Substitutions in a nanobody against Protein yippee-like

Target, Protein yippee-like from Lipomyces (possibly one domain of it): MYQSDIAAYRCRCAQFILAITPPISNLPHRDPSICGVPSIVIPRNDGRCVFIINADRDRKPTNLRRKDGNDERWFMYHCPRCNLAVAYDTADKEAAYTYILESALLRMDVD

Starting nanobody, numbered sequentially along the chain: QVQLVESGGGLVQAGGSLRLSCAASGSIADAGQLGWYRQAPGKQRELVAAILDKTTTIYADSVKGRFTLSRDNAKNTVYLQMNSLKPEDTAVYYCNVLLRNVYWGQGTQVTVSS

Here is the predicted structure of the unmutated complex.
């Protein structure tokens, strides 16, 4: 039986940000008809996905106007070293998903 | 190497306006993120406004409706129009751009007097 390896990702500034199984390349993208920002969907509380995120989560929301015309509030995660935005939640508590801004991250074990 | 230079800060009375500029020494057309953060004395740096993946703009709740982020790719410049300024907007404002690397400017002071 072969166990899944943990994939690790770093910020563009080299700071470790995310360890996860399965790798984010195996996770779905957020529906682009709802949100135009490419985002990887990490389901929380889904027994199939285990992750640790090393980032500072904002207590105050930021606002995004969705493509459907409704407002959405994002609780941003920032790199603890350089403050680059790396992820967001759309709920303050008990978020069903955490969304990864994949353009901010590089996979550590491929280089 | 990309250098970022902020300008447009200064002292203004509450209710006034300022326009910040961040001039980049290279192209920002392909930036994955670009925008403005601010840091008041004794506080953590906080996001003010950003453009993500070239097209989508987000704003901190505290500035929505008062601040407008824009860019001019031909001039490699990012702008922050700040209207209805309040004393709590007093901070050093930093621009940032995500290209191959993360770049930050040196900051420009904004002081809003009551």
């Amino acid at each position: 039986m072969y166990q899944s390896d943990i994939a690790a990702y770093r910020c563009r500034c080299a700071q470790f940000i995310l360890a996860i199984t399965p790798p984010i390349s195996n996770l779905p993208h957020r529906d682009p008809s709802i949100c135009g920002v490419p985002s990887i969907v990490i389901p929380r509380n889904d027994g199939r996905c285990v992750f640790i995120i090393n980032a500072d989560r904002d207590r105050k929301p930021t606002n995004l106007r969705r493509k459907d015309g409704n407002d959405e509030r994002w609780f941003m995660y920032h790199c603890p070293r350089c403050n680059l935005a790396v992820a967001y939640d759309t709920a303050d508590k008990e978020a069903a998903y955490t969304y990864i801004l994949e353009s901010a991250l590089l996979r550590m074990d491929v280089d | 190497q990309v250098q970022l230079v902020e300008s447009g800060g200064g002292l203004v009375q509450a209710g006034g306006s300022l326009r910040l500029s961040c001039a980049a020494s290279g192209s920002i057309a392909d930036a994955g993120q670009l925008g403005w953060y601010r840091q008041a004395p004794g506080k953590q740096r906080e996001l003010v406004a950003a453009i993500l993946d070239k097209t989508t703009t987000i704003y901190a709740d505290s500035v929505k409706g008062r601040f407008t982020l824009s860019r001019d790719n031909a001039k490699n410049t990012v702008y922050l129009q700040m209207n209805s300024l309040k004393p709590e907007d007093t901070a050093v404002y930093y621009c940032n751009v995500l290209l191959r690397n993360v770049y930050w400017g040196q900051g420009t002071q904004v002081t809003v007097s009551s």

All structures and binding outcomes here are computed predictions, with no measured affinities behind them.

Trial 1. Q: Is p.Thr56Ser/p.Tyr59Glu, in CDR2, predicted to hold the target more firmly than the starting nanobody does? A: Yes, more firmly by prediction, so it becomes the working design. Thr56 rests against target Val37 and Leu64, whereas the smaller serine only grazes target Gly36 and Val37. Glu59 keeps the backbone hydrogen bond to target Asn63, which needs no particular side chain. Binder Arg45 and Val102 also gain contacts, but neither substitution can be credited alone.

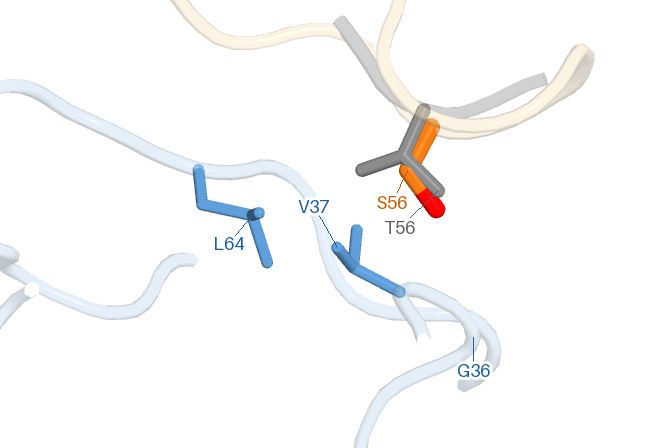
p.Thr56Ser near Gly36, Val37 and Leu64, with the old side chain gray, the new one orange and target residues blue. Each close-up shows one of several predicted models, with close polar atoms joined by dashes; a bond that most other predictions lack is treated as absent in the text.

Trial 2. Q: What is the likely effect of p.Ile58Met/p.Leu98Val? A: Likely a loss in predicted binding. Ile58 in CDR2 lies against target Thr62, Trp74 and Met76, and Leu98 in CDR3 against target Arg12, Leu84 and Ala104. The variant cannot be placed reliably, so either largely nonpolar patch may be disturbed.

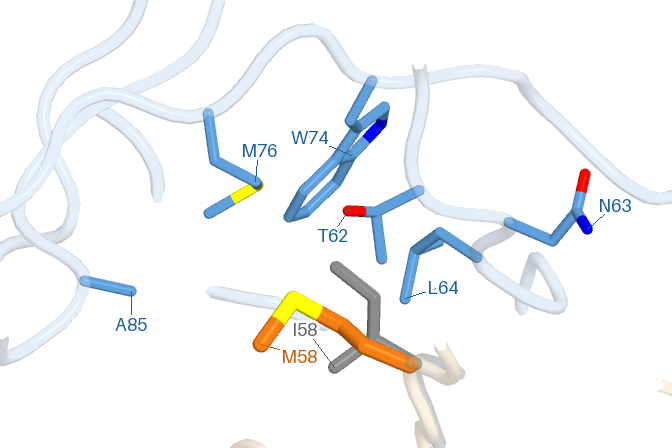
p.Ile58Met beside target Thr62, Trp74 and Met76.

Trial 3. Q: How is p.Ser56Arg/p.Thr57Val predicted to affect complex formation? A: It is predicted to favor it, and both substitutions join the working design. Where serine hardly reaches, Arg56 lies along target Gly36 and Val37 and hydrogen-bonds to the backbones of target Cys35 and Arg65. Val57 loses threonine's backbone bond to Arg65. Arginine's length and hydrogen-bond donors plausibly suit this loop, though its contribution is not isolated.

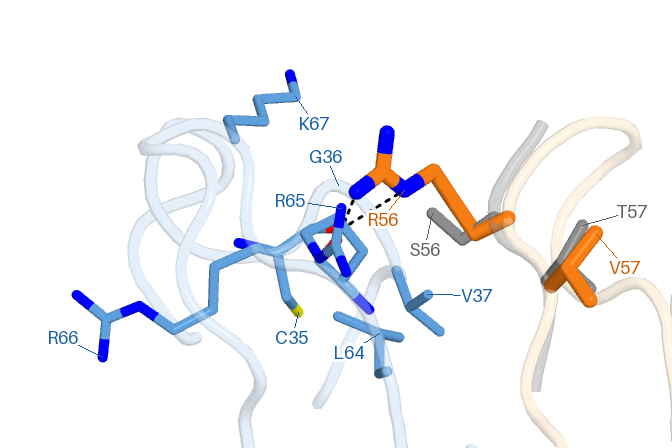
p.Ser56Arg/p.Thr57Val near target Cys35, Gly36, Val37 and Arg65.

Trial 4. Q: Does p.Gln33Trp/p.Arg56Glu tighten the modelled hold on the target? A: No, it is predicted to loosen it greatly, and no dependable pose emerges. Gln33 in CDR1 had hydrogen-bonded to the backbone of target Ala85. Tryptophan may be too bulky there, and glutamate cannot donate arginine's hydrogen bonds.

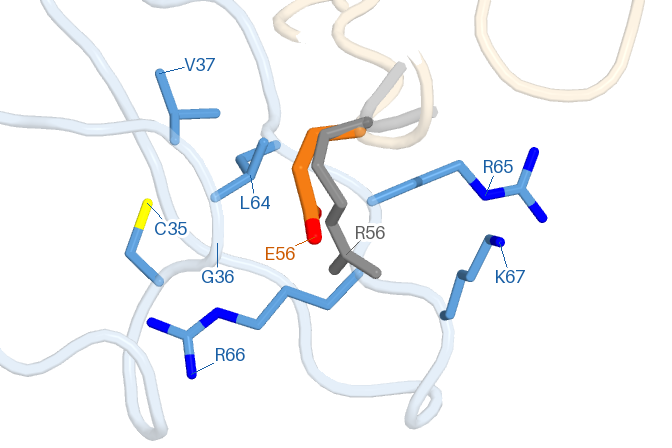
p.Arg56Glu near target Cys35, Val37 and Arg65.

Trial 5. Q: What should we expect from p.Arg56Leu/p.Val102Ile? A: A large predicted loss in binding. Leu56 meets target Val37, Leu64 and Trp74 but gives up both hydrogen bonds. In CDR3, Ile102 keeps target Cys13 and Leu84 while trading Cys82 for Arg12, and binder Trp104 loses its bond to Cys82. Nonpolar contact seems a poor replacement for these polar links.

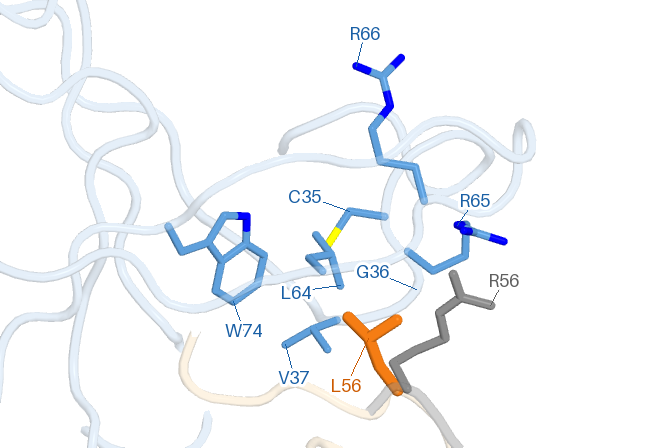
p.Arg56Leu near target Val37, Leu64 and Trp74.

Trial 6. Q: What is the forecast for complex formation with p.Val57Asn/p.Leu98Thr? A: It is predicted to be disfavored. Position 57 only skims the target either way. The shorter, more polar Thr98 keeps target Arg12 and Leu84 but misses Ala104, and binder Tyr37 and Val102 lose contacts. Leucine's reach may matter here.

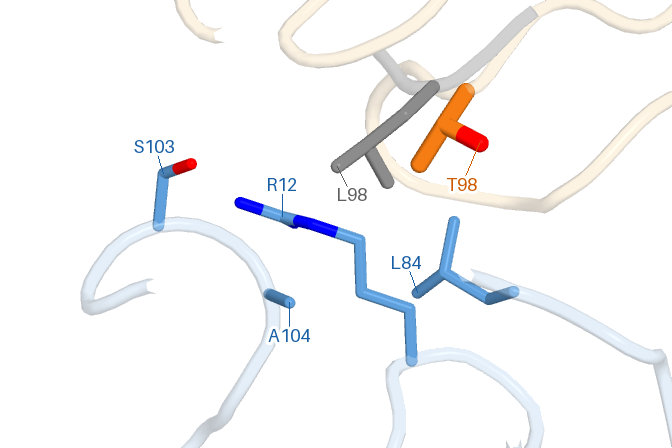
p.Leu98Thr near target Arg12, Leu84 and Ala104.

Trial 7. Q: Would p.Gln33Phe/p.Leu52Ile bind more firmly in the model than the working design? A: No, far less firmly as modelled, and its placement is uncertain. Phenylalanine lacks the amide that can bond to target Ala85. Isoleucine branches earlier than leucine, which may spoil CDR2's fit against target Val37 and Trp74.

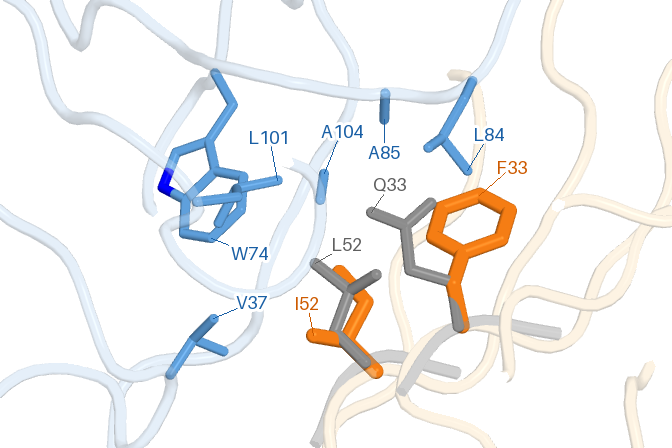
p.Gln33Phe/p.Leu52Ile overlaid on the earlier pose, near target Val37, Trp74 and Ala85.

Trial 8. Q: What is p.Thr55Glu likely to do? A: Likely no real change in computed binding, so the working design stays. Neither residue at this CDR2 position touches the target consistently, which probably explains why the added charge matters little.

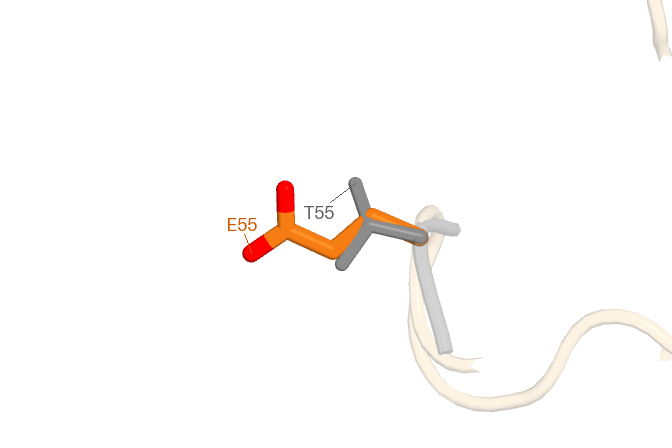
p.Thr55Glu, with no target residue close enough to draw.

Trial 9. Q: How should complex formation respond to p.Ile58Leu/p.Leu98Asn? A: It is predicted to be strongly disfavored, with no trustworthy pose. Leucine reshapes the contact with target Trp74 and Met76, while asparagine brings a polar amide to the patch around target Leu84 and Ala104. Either could be responsible.

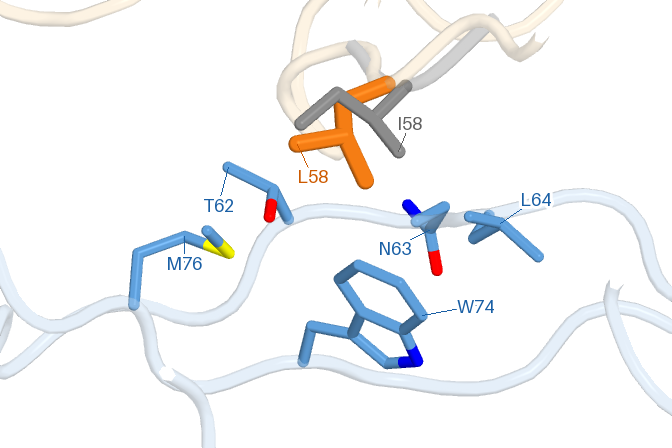
p.Ile58Leu near target Leu64, Trp74 and Met76.

Trial 10. Q: Is the target predicted to be held more firmly after p.Gly32His? A: Yes, and the substitution is carried forward. Glycine at this CDR1 position makes no lasting contact, whereas histidine's ring rests on target Ser103, in a helix. Framework Asp61 also gains a backbone hydrogen bond with target Pro61, suggesting that the whole binder seats better.

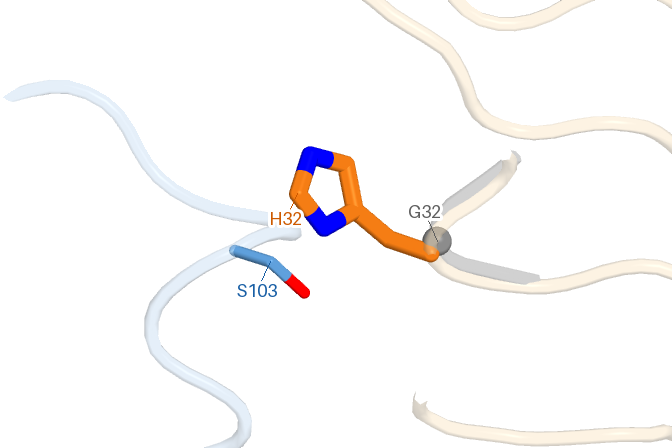
p.Gly32His beside target Ser103.

Trial 11. Q: What is the likely effect of p.His32Val? A: Binding is predicted to weaken. Valine still touches target Ser103, but the framework loses its bonds to target Ala85 and Pro61. Touching Ser103 is apparently not enough, and histidine's shape or polarity may help position the binder.

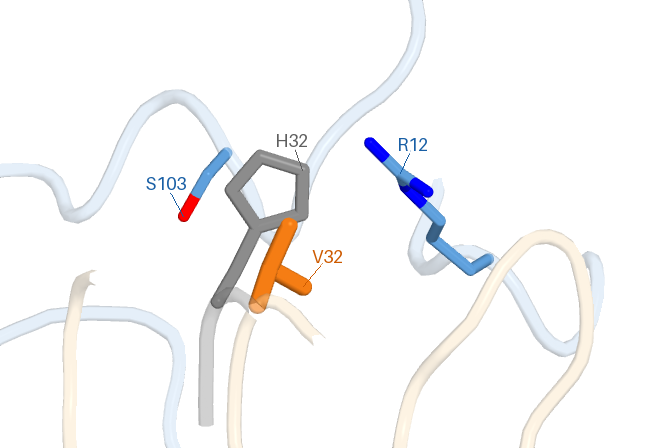
p.His32Val near target Arg12 and Ser103.

Trial 12. Q: What does the model predict for complex formation with p.Gln33Tyr/p.Arg56Pro? A: It is strongly disfavored in the model, and the binder docks differently. Tyr33 meets target Phe16 and Ile52 instead of bonding to Ala85, while Pro56, which has no hydrogen-bond donor, loses steady contact. The new aromatic packing apparently cannot compensate.

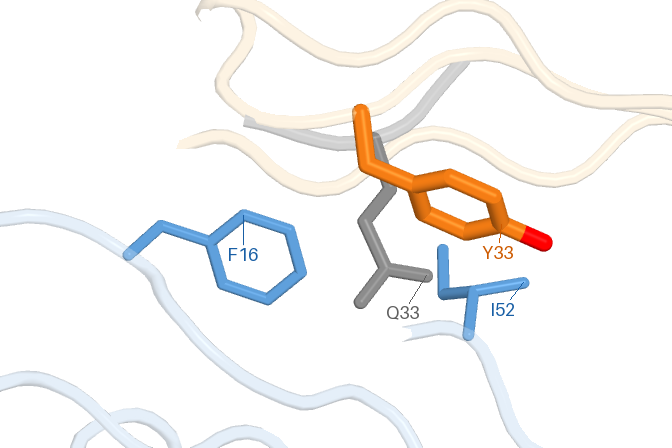
p.Gln33Tyr near target Phe16 and Ile52, with the old binder overlaid on the new pose.

Trial 13. Q: Does p.Ile58Leu/p.Arg100Glu give a firmer predicted grip than the working design? A: No, a looser one is predicted. Leu58 keeps isoleucine's partners, and Glu100 in CDR3 gains a backbone hydrogen bond to target Arg12. However, binder Arg56 loses its bond to target Arg65 and sits near the like-charged target Lys67, which may outweigh that gain.

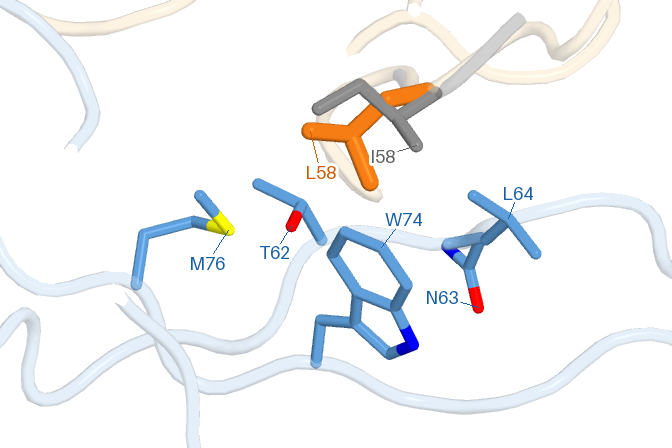
p.Ile58Leu beside target Thr62, Leu64, Trp74 and Met76.

Trial 14. Q: What is likely to follow from p.Glu59Thr/p.Arg100Asp? A: Likely a drop in modelled binding. Thr59 keeps the backbone bond to target Asn63, and Asp100, like arginine, just brushes target Arg12. The contacts do not explain this result.

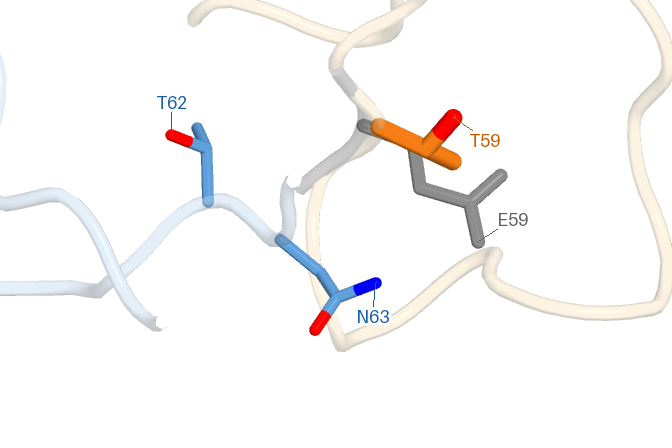
p.Glu59Thr near target Thr62 and Asn63.

Trial 15. Q: How is the complex expected to fare with p.Asp53Trp/p.Leu98Met? A: Its formation is predicted to be heavily disfavored, and the model settles on no clear arrangement. Tryptophan may crowd target Pro38, where CDR2's small Asp53 sat, and flexible methionine may fit the Leu84 patch on the target less well than leucine.

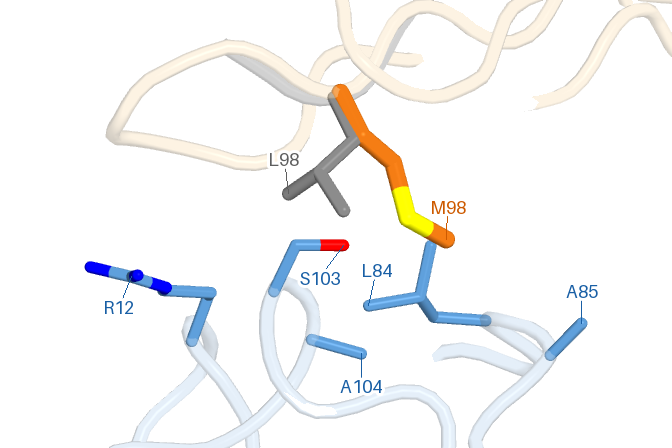
p.Leu98Met overlaid on the earlier pose, near target Arg12, Leu84 and Ala104.

Trial 16. Q: Is p.His32Thr/p.Arg56Pro expected to bind more firmly? A: No, much less firmly by prediction. Thr32 still meets target Ser103, but Pro56 only grazes target Arg65, forfeiting arginine's hydrogen bonds. Framework Tyr37 also loses target Asn83 and Ala85, so the disturbance seems to spread across the interface.

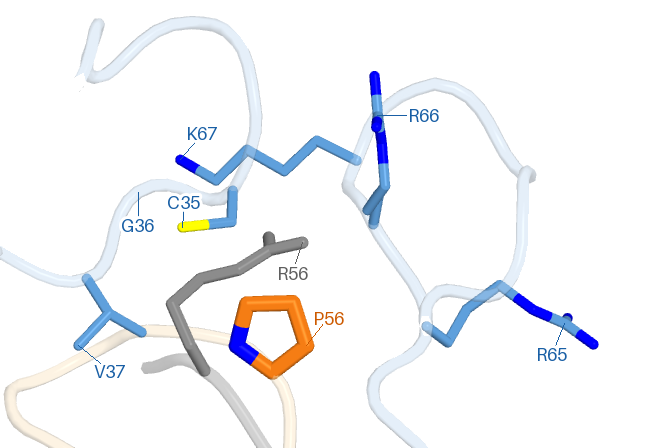
p.Arg56Pro near target Cys35, Val37 and Arg65.

Trial 17. Q: What is the likely effect of p.Ile58Met alone? A: Likely a large loss in predicted binding. Methionine touches the same target residues, Thr62, Leu64, Trp74 and Met76, yet binder Arg56 and Asp61 lose their bonds to target Arg65 and Pro61. Isoleucine's stiff, beta-branched shape may brace CDR2 against these strands, which would also fit the leucine results.

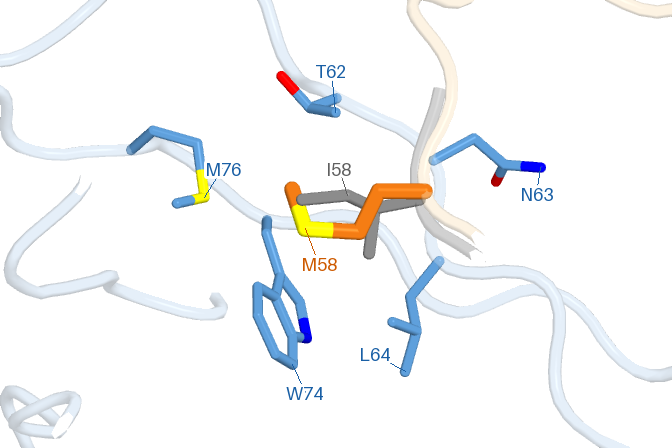
p.Ile58Met beside target Thr62, Leu64, Trp74 and Met76.

Trial 18. Q: What is predicted for complex formation with p.His32Ala/p.Asp53Leu? A: It is predicted to be sharply disfavored, leaving the binder's position in doubt. Alanine removes the ring that rests on target Ser103, and leucine replaces a small charged residue beside target Pro38. Their effects cannot be separated.

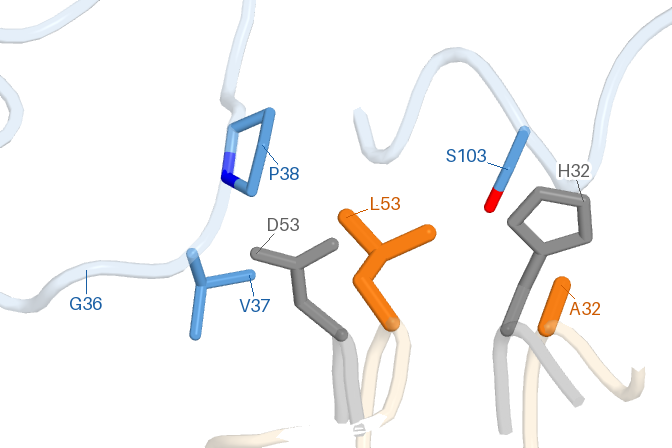
p.His32Ala/p.Asp53Leu near target Pro38 and Ser103.

Trial 19. Q: Does p.Leu52Trp strengthen the modelled hold on the target? A: No, it is predicted to weaken it greatly, and no credible pose is found. Leucine nestles against target Val37 and Trp74, where there is probably too little room for tryptophan's double ring.

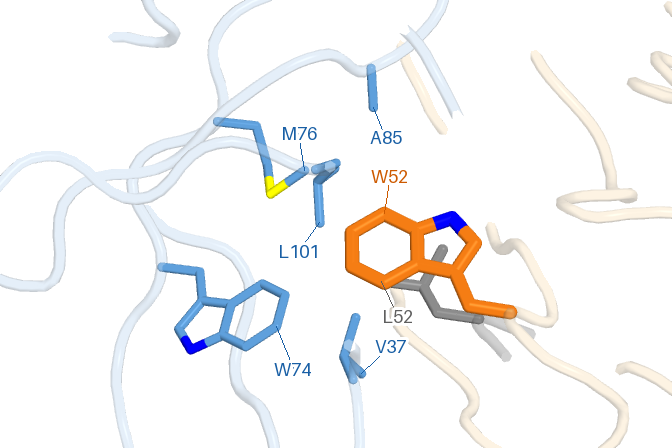
p.Leu52Trp near target Val37, Trp74 and Met76.

The best design overall comes from trial 10 and differs from the start by p.Gly32His/p.Thr56Arg/p.Thr57Val/p.Tyr59Glu. It is predicted to bind far better than the starting nanobody, with moderate confidence in the modelled interface.

Final sequence: QVQLVESGGGLVQAGGSLRLSCAASGSIADAHQLGWYRQAPGKQRELVAAILDKTRVIEADSVKGRFTLSRDNAKNTVYLQMNSLKPEDTAVYYCNVLLRNVYWGQGTQVTVSS

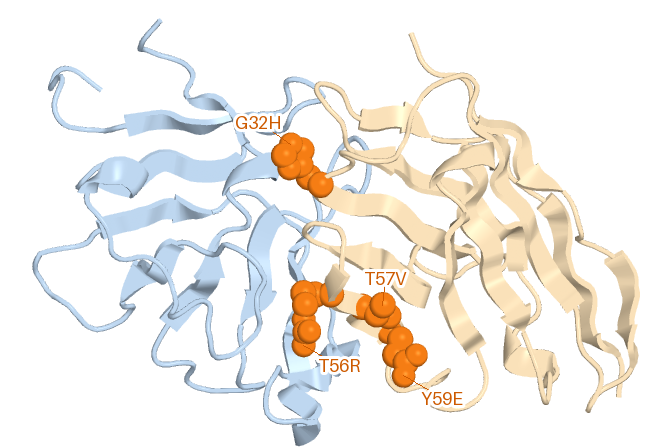
The final complex, with the target pale blue, the binder pale orange and side chains that differ from the start as orange spheres.

The predictions favor closely fitted aliphatic side chains on the target's nonpolar patches: binder Leu52 and Ile58 around target Trp74, and binder Leu98 and Val102 around target Leu84. Around these they favor hydrogen bonds to the target's backbone, from the long donor Arg56, the amide of Gln33 and the main chain at 59, together with His32 against target Ser103 and a small Asp53 beside target Pro38. The framework also contributes, with Tyr37, Arg45 and Trp104 at target Asn83, Asp61 at target Pro61 and Asn63, and Lys64 in a salt bridge with target Asp71. Position 55 tolerates an added charge.

The predictions argue most directly against tryptophan at 52, methionine at 58 and valine at 32. Evidence from paired substitutions also discourages aromatics at 33, larger nonpolar residues at 53, acids at 100, and replacing Arg56 or Leu98. Keeping the same contacts does not guarantee the same predicted binding, so even a conservative swap deserves a check of the hydrogen bonds around it.